# Fitting a helical minibinder to a nitroreductase

How can a small protein cover an oily surface without stranding the charges scattered across it? This site on an Actinomycetes nitroreductase mixes leucines, isoleucines and aromatic rings with arginines and a glutamate. Nonpolar groups gain from burial, whereas polar groups need partners to replace the water they lose.

The binder has 63 residues in three helices. Each step mutates the reference, the best design so far, and is compared with it. All structures and outcomes here come from computation, not experiment.

Target: MSSVSVSRPGLMRAVFRAPTRLYAAGFGWLLRDRFLCLTHTGRKSGRRYRTVLEVVGTKPIAGEFVVIAGLGPSSDWYRNIAANPAVEVVVGRHRFVPQHRVLDQAEAVEVLAGYERRNRWILPIVHVLLSRLVGWRYDGSQEARERLVSQLPMVAFRRRI

Starting binder: MTKEQIQVLRQLFTGIPYIKSEKDAKHMYKLIDFVVEEFGGDDEEFKEFIKLARKLVEKVRKR

Folding the sequences together gives this model.
């Protein structure tokens, strides 16, 4: 059974509208830096798409917000920003034209470890979901982290202007 | 489960601890309903995670 892509315009707009409505209703504090809305240009269509991504880490000194390509290198947004510069990032109170970089393994492992620490309340659930995502048992060990970030690239976004 | 379902569930679960009011809980239930409509299907594991998410929202709401 093939996977259903989240790249459909209707779904992408609905997800974006939900976070926007929460901000309008005064729930911006709930959404803070947990969600990042990426506007990216389709490499074939030339159309702009919006994708909501979970922020798995931040680099405050560099002003970076880190996301993970949960579908791996074949993720539509990941391939799109490799072909065309990303158009816009909205995260918390920040709205900017982004530049991006792909994290190396050592940095990605550090980010993943921090993500697990911040989500310790639900860590068993996080580990099960990560295991299902990668197709093997993820247990949070250093070796498991290294393997996961080799399979799923992490991308840092920061202000270009 | 599809990778999209897994990603959406992860986003959903990590948001539950941030519920601080009845209004937050109502919006989270609506988000869960949206997730089920857009990403659901006959996947039993996905349905079980959705049931768990609703239980956790209710537990956080009652605190």
């Amino acid at each position: 059974m093939s996977s259903v892509s989240v790249s459909r315009p209707g779904l992408m707009r609905a997800v974006f509208r939900a976070p926007t409505r929460l901000y309008a209703a005064g729930f911006g504090w709930l959404l803070r830096d947990r969600f990042l809305c990426l506007t990216h240009t389709g490499r074939k269509s030339g159309r702009r798409y919006r994708t909501v991504l979970e922020v798995v880490g931040t680099k405050p000194i560099a002003g970076e917000f880190v996301v993970i390509a949960g579908l791996g290198p074949s993720s539509d947004w990941y391939r799109n920003i490799a072909a065309n510069p990303a158009v816009e990032v909205v995260v918390g109170r920040h709205r900017f034209v982004p530049q991006h970089r792909v994290l190396d393994q050592a940095e990605a492992v550090e980010v993943l470890a921090g993500y697990e620490r911040r989500n310790r309340w639900i860590l068993p659930i996080v580990h099960v979901l990560l295991s299902r995502l990668v197709g093997w048992r993820y247990d949070g060990s250093q070796e498991a982290r290294e393997r996961l970030v080799s399979q799923l690239p992490m991308v840092a976004f920061r202000r270009r202007i | 489960m599809t990778k999209e379902q897994i990603q959406v569930l992860r986003q959903l679960f990590t948001g539950i601890p941030y519920i601080k009011s009845e209004k937050d809980a109502k919006h989270m239930y609506k988000l869960i309903d949206f997730v089920v409509e857009e990403f659901g299907g006959d996947d039993e594991e996905f349905k079980e995670f959705i049931k768990l998410a609703r239980k956790l929202v209710e537990k956080v709401r009652k605190r």

## The middle of helix 1, helix 3 and the periphery

Step 1 changes T to L at position 14 and F to E at position 49, and predicted affinity falls sharply. The variant has no reliable placement on the target. In the reference, T14 in helix 1 hydrogen-bonds to target R34 and E54, while F49 in helix 3 covers target V128 and L129. Putting a hydrocarbon among charges or a charge among hydrocarbons could each be costly.

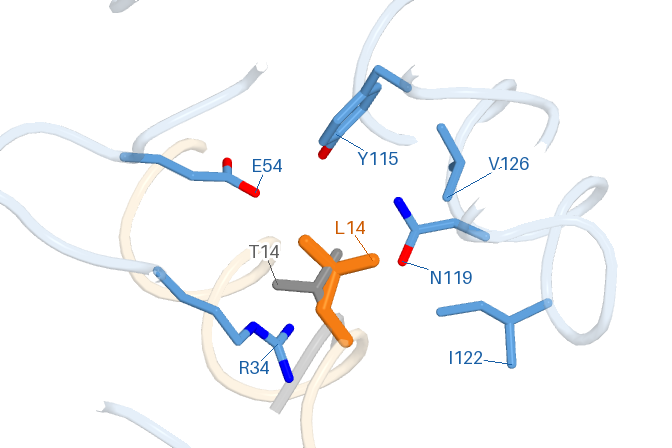
T to L at position 14 near target R34, E54 and N119, with the old side chain gray, the new one orange and target residues blue. Here and below, any dashes link polar atoms that lie close in one sampled model; a bond that most other predictions lack is treated as absent in the text.

Step 2, R to H at position 63, leaves the score about level. Neither version of the binder's last residue keeps a lasting contact with the target.

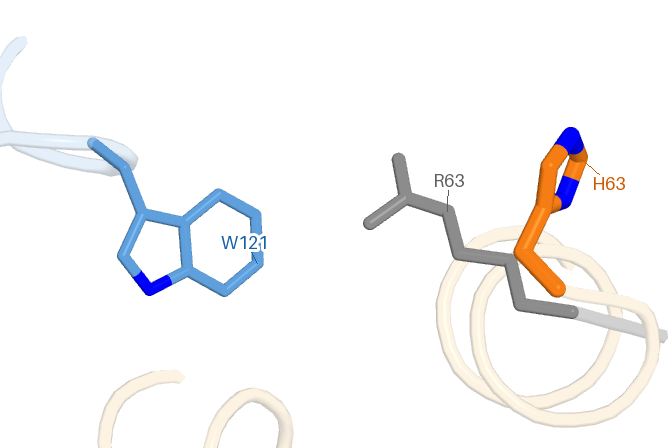
R to H at position 63, with target W121.

Step 3 pairs E to M at position 4 with L to I at position 56, and predicted binding is essentially unchanged. Position 4, early in helix 1, holds no stable contact either way. In helix 3, L56 grazes target W121 and I125, and isoleucine still grazes I125. The starting design remains the reference.

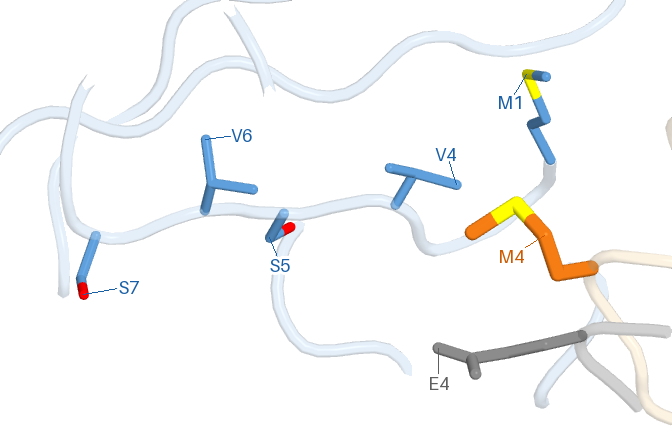
E to M at position 4, with target M1, V4 and S5.

With F to P at position 13, step 4 scores far below the reference. F13 rests against target I125, but the variant cannot be placed with confidence. Proline removes the ring and lacks the backbone NH that a helix uses, so it may also distort helix 1.

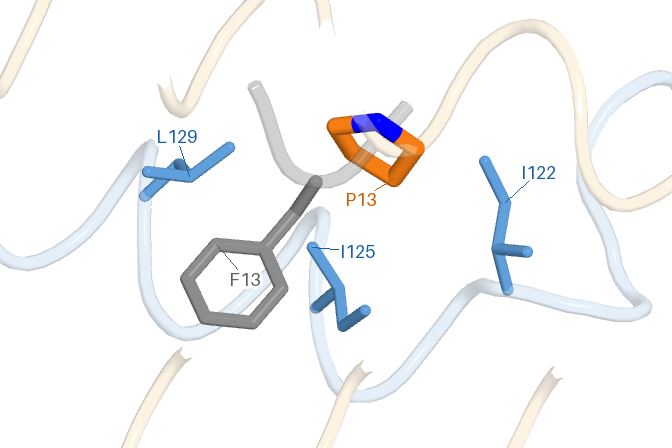
F to P at position 13, with target I122, I125 and L129.

Step 5 makes T to F at position 14, and the result is expected to be a much weaker binder. No dependable bound arrangement emerges. This mutation comes alone, so it shows that position 14 matters. Like leucine, phenylalanine is larger than threonine and has no hydroxyl for target R34 and E54, so crowding and unsatisfied charges are both plausible causes.

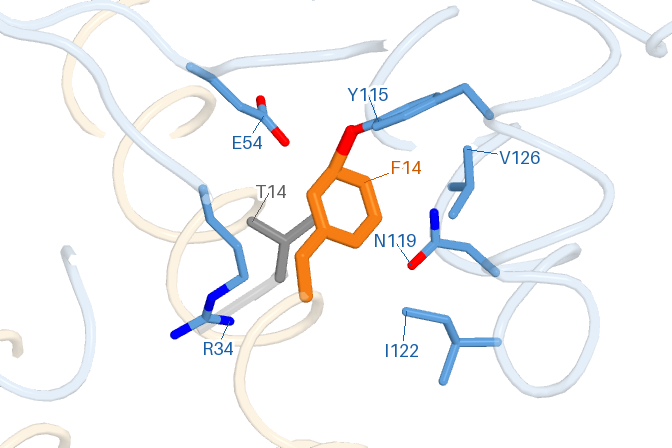
T to F at position 14, with target R34, E54 and N119.

In step 6, F to P at position 49, predicted affinity drops steeply. The binder's position again becomes uncertain. Both glutamate and proline remove the ring covering target V128 and L129, though proline may also bend helix 3.

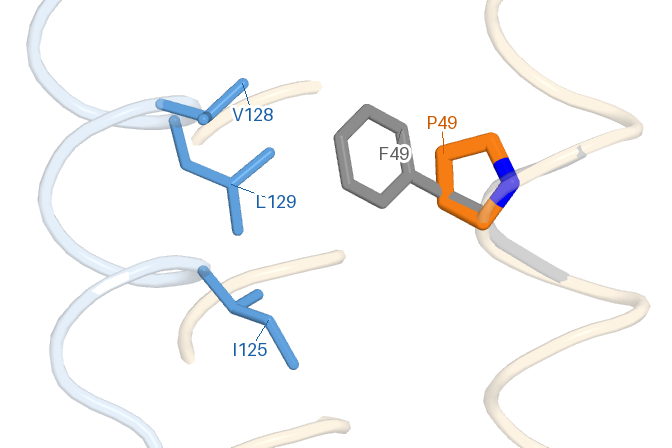
F to P at position 49, with the variant overlaid on the reference pose beside target I125, V128 and L129.

## Position 11 and the target's strands

Step 7 changes Q to F at position 11 and scores above the reference. The glutamine in helix 1 only skims the target around F35 and E54. Phenylalanine settles against target L30, R34 and F35, with a backbone hydrogen bond to R34. The binder shifts, bringing its Y18 and I19 onto target W29. The ring probably buries surface that glutamine left poorly covered, and this design becomes the reference.

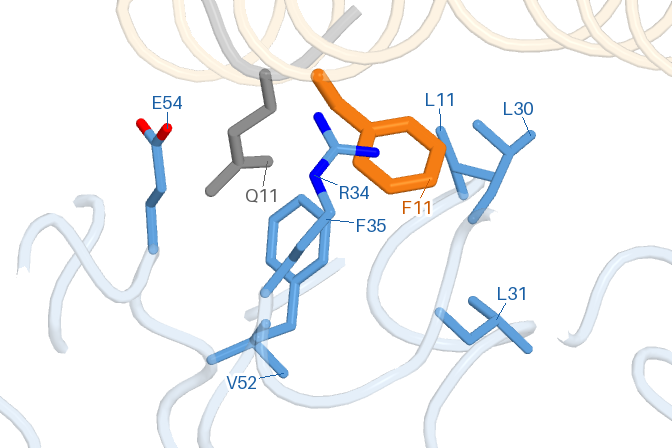
Q to F at position 11, with target L30, R34 and F35.

Step 8 combines F to M at position 11 with L to A at position 56, and predicted binding is far weaker. M11 keeps target F35 and the backbone bond but trades L30 for P19 and L22. A56 loses leucine's light contact with target I122 and I125. The binder moves, and despite new contacts elsewhere, its P17 leaves target W121 and its Y18 and I19 leave W29. Either mutation could drive this.

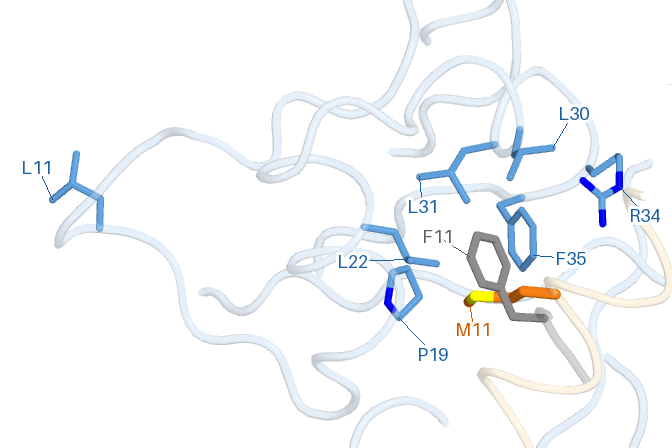
F to M at position 11, with target P19, L22, L30 and F35.

Step 9, F to Y at position 11 plus F to H at position 34, is superior by the score. Y11 lies against target F35 and E54, giving up L30 and the backbone bond. In helix 2, binder position 34 moves from target L11 to A14, and binder R10 regains a hydrogen bond to target Y115. Tyrosine may suit a border between nonpolar and charged surface, although its effect is not isolated. Both mutations are carried forward.

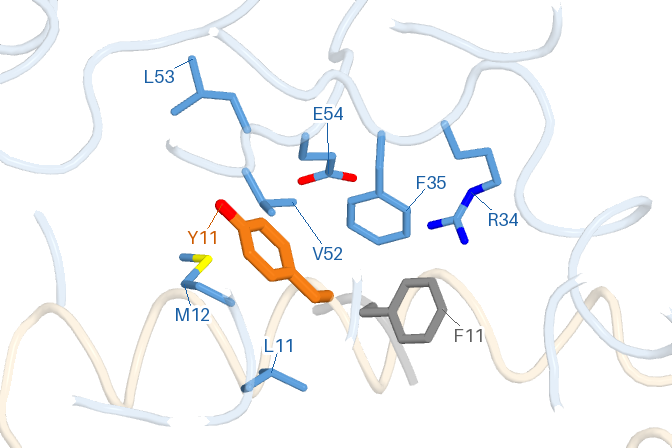
F to Y at position 11, with target R34, F35 and E54.

## Helix 2 and its neighbors

Step 10 introduces M to F at position 28 and F to L at position 39, and predicted affinity falls. Both sit in helix 2. M28 only brushes target F27, whereas F28 reaches target L30. However, L39 loses the old ring's contact with target L11, and binder Q7 leaves target L133. The new contact apparently does not offset the losses.

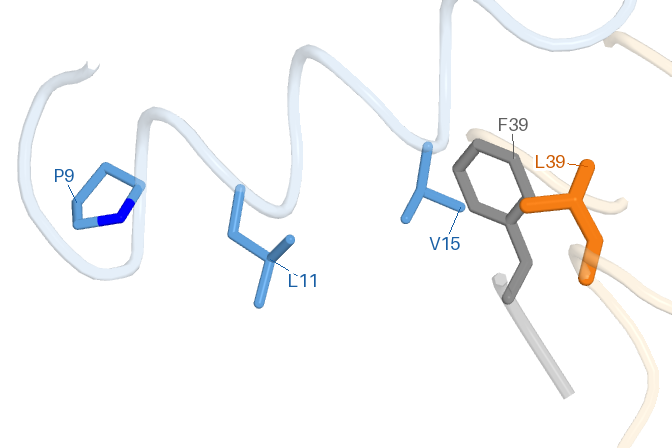
F to L at position 39, with target P9, L11 and V15.

Step 11 makes E to Q at position 4 and F to Y at position 13, and scores below the reference. Position 4 stays marginal, and Y13 still meets target I125. Binder Q7 loses target L133, and R10 loses its bond to target Y115. A hydroxyl may be unwelcome on this nonpolar patch, but the local contacts do not establish a cause.

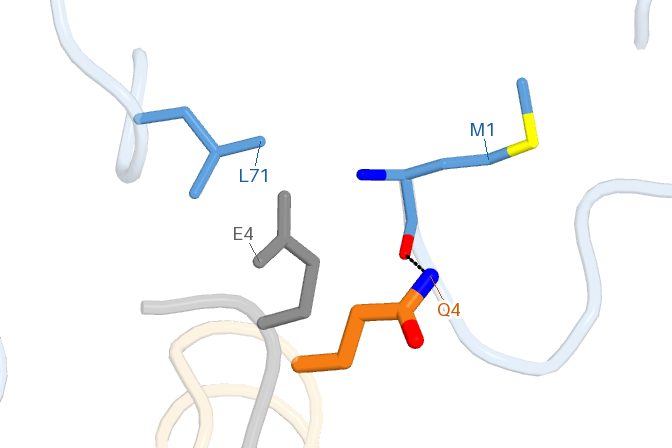
E to Q at position 4, with target M1 and L71.

In step 12, I to A at position 6 and H to R at position 27, predicted binding is stronger. In helix 1, I6 touches target L129, R132 and L133, while A6 keeps only L133. In helix 2, position 27 leaves target L22, G26 and F27 for W29, whose ring can interact favorably with arginine. Binder M1, Q7 and F49 gain target L129, L71 and I125 respectively, though some other contacts lapse. The helices may seat better, with neither mutation separately credited. Both enter the reference.

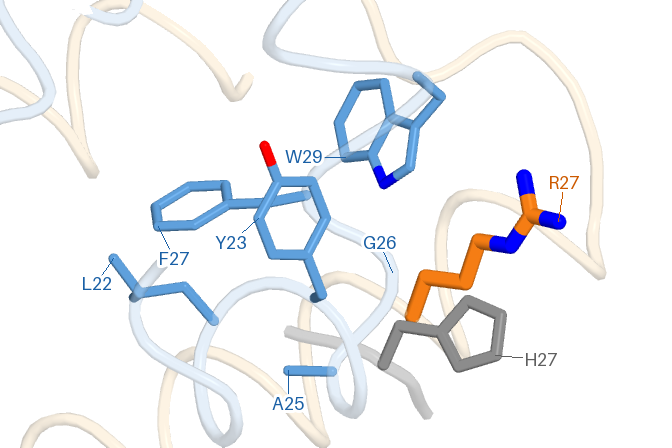
H to R at position 27, with target L22, F27 and W29.

Step 13, D to S at position 24, is inferior by the score. Both side chains touch target W29, so the local contact does not explain it. Farther away, binder A6 and Q7 lose target L133 and L71, and T14 loses its backbone bond to target R34. The acid may help position helix 2.

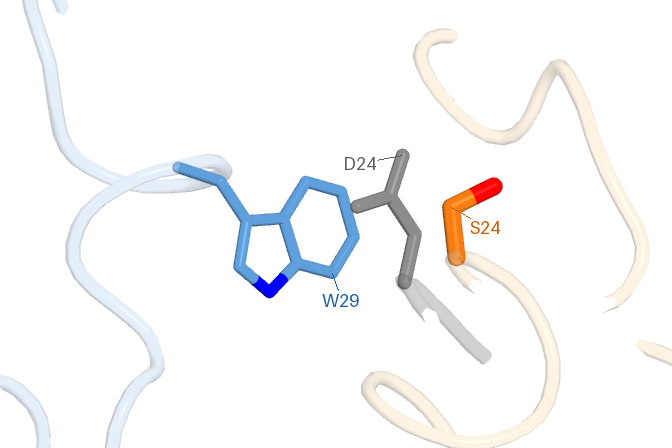
D to S at position 24, with target W29.

## The rim of the interface

Step 14 changes V to L at position 8 and L to W at position 56, giving what is expected to be a weaker binder. L8 in helix 1 newly reaches target A18 and L22. Position 56 trades target W121 for I122, and binder P17 also loses W121, while Q7 loses target L71. The bulky tryptophan may disturb the fit around W121, though it is not tested alone.

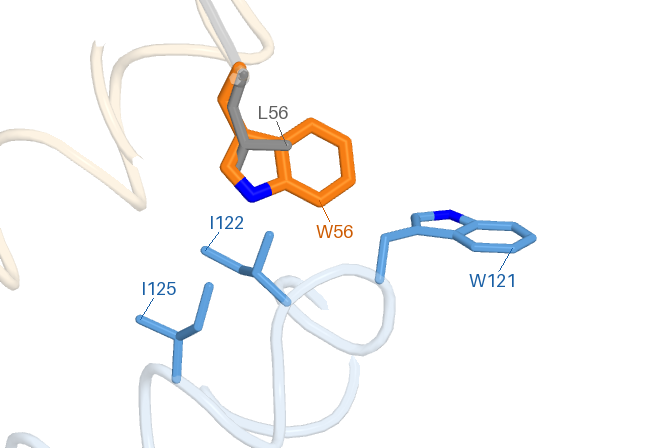
L to W at position 56, with target W121, I122 and I125.

Step 15 swaps E to D at position 4 and D to E at position 24, and predicted affinity holds roughly steady. Position 4 still skims target L71, and position 24 still touches target W29. Unlike the earlier serine, glutamate keeps the charge, which may matter more than exact length. The reference stays.

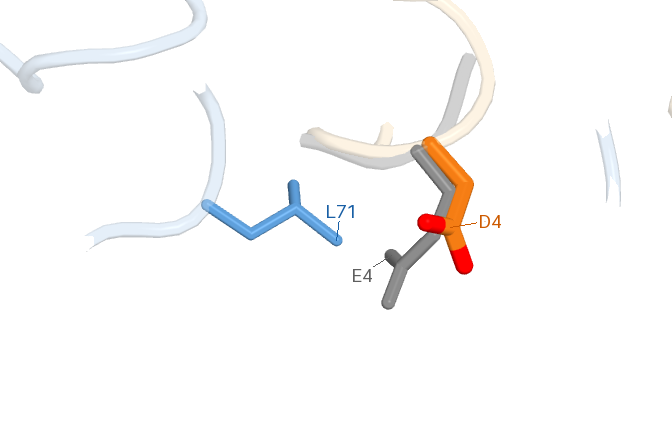
E to D at position 4, with target L71.

## The salt bridges and nearby residues

With R to N at position 10 and K to E at position 30, step 16 scores below the reference. R10 in helix 1 forms a salt bridge with target E54, hydrogen-bonds to Y115 and lies along L129 and L130. Asparagine hydrogen-bonds to both polar partners but loses the charge pairing and L130, a likely cost. E30 in helix 2 gains contact with target F27, and its own effect is unknown.

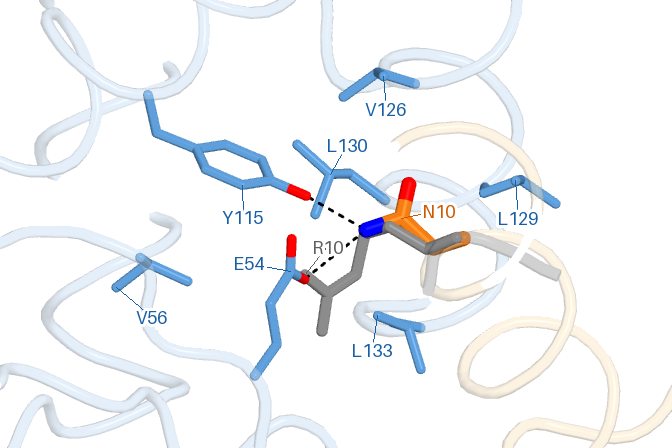
R to N at position 10, with target E54, Y115, L129 and L130.

Step 17 joins Y to F at position 11 with E to S at position 38, and predicted binding is much weaker. F11 leaves target E54 for L30, L31 and R34, keeping F35. S38 in helix 2 loses the salt bridge to target R21, and binder A6, Q7 and T14 shed contacts too. Since phenylalanine served well in step 7, the missing bridge is a reasonable suspect, but the mutations are not separated.

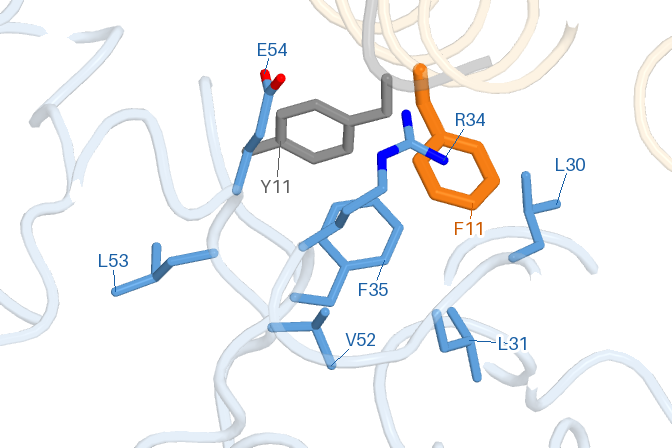
Y to F at position 11, with target L30, R34, F35 and E54.

## What this target wants

The best design comes from step 12 and scores far above the start, with a confidently modelled interface. It differs from the starting binder by A6, Y11, R27 and H34.

Final binder: MTKEQAQVLRYLFTGIPYIKSEKDAKRMYKLIDHVVEEFGGDDEEFKEFIKLARKLVEKVRKR

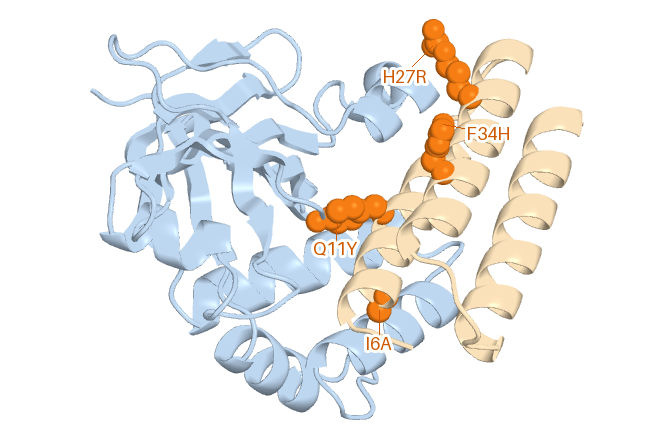
The final complex, with the target pale blue, the binder pale orange and the changed side chains as orange spheres.

The predictions favor a polar center on helix 1, with binder R10 paired to target E54 and Y115, and a small hydrogen-bonding T14 beside target R34 and E54. Position 11 does best with an aromatic ring against target F35. Binder F13 and F49 cover the nonpolar ridge of target I125, V128 and L129, while P17 and a medium-sized L56 meet target W121.

On helix 2, the favored designs keep an acid at position 24 beside target W29, and E38 opposite target R21. A6, R27 and H34 are supported only as members of paired mutations. Positions 4 and 63 appear tolerant.

The predictions argue against large nonpolar residues at position 14, proline at 13 or 49, and removing the acid at 24. Less directly, they discourage breaking the salt bridges of binder R10 and E38 or greatly changing the size of position 56.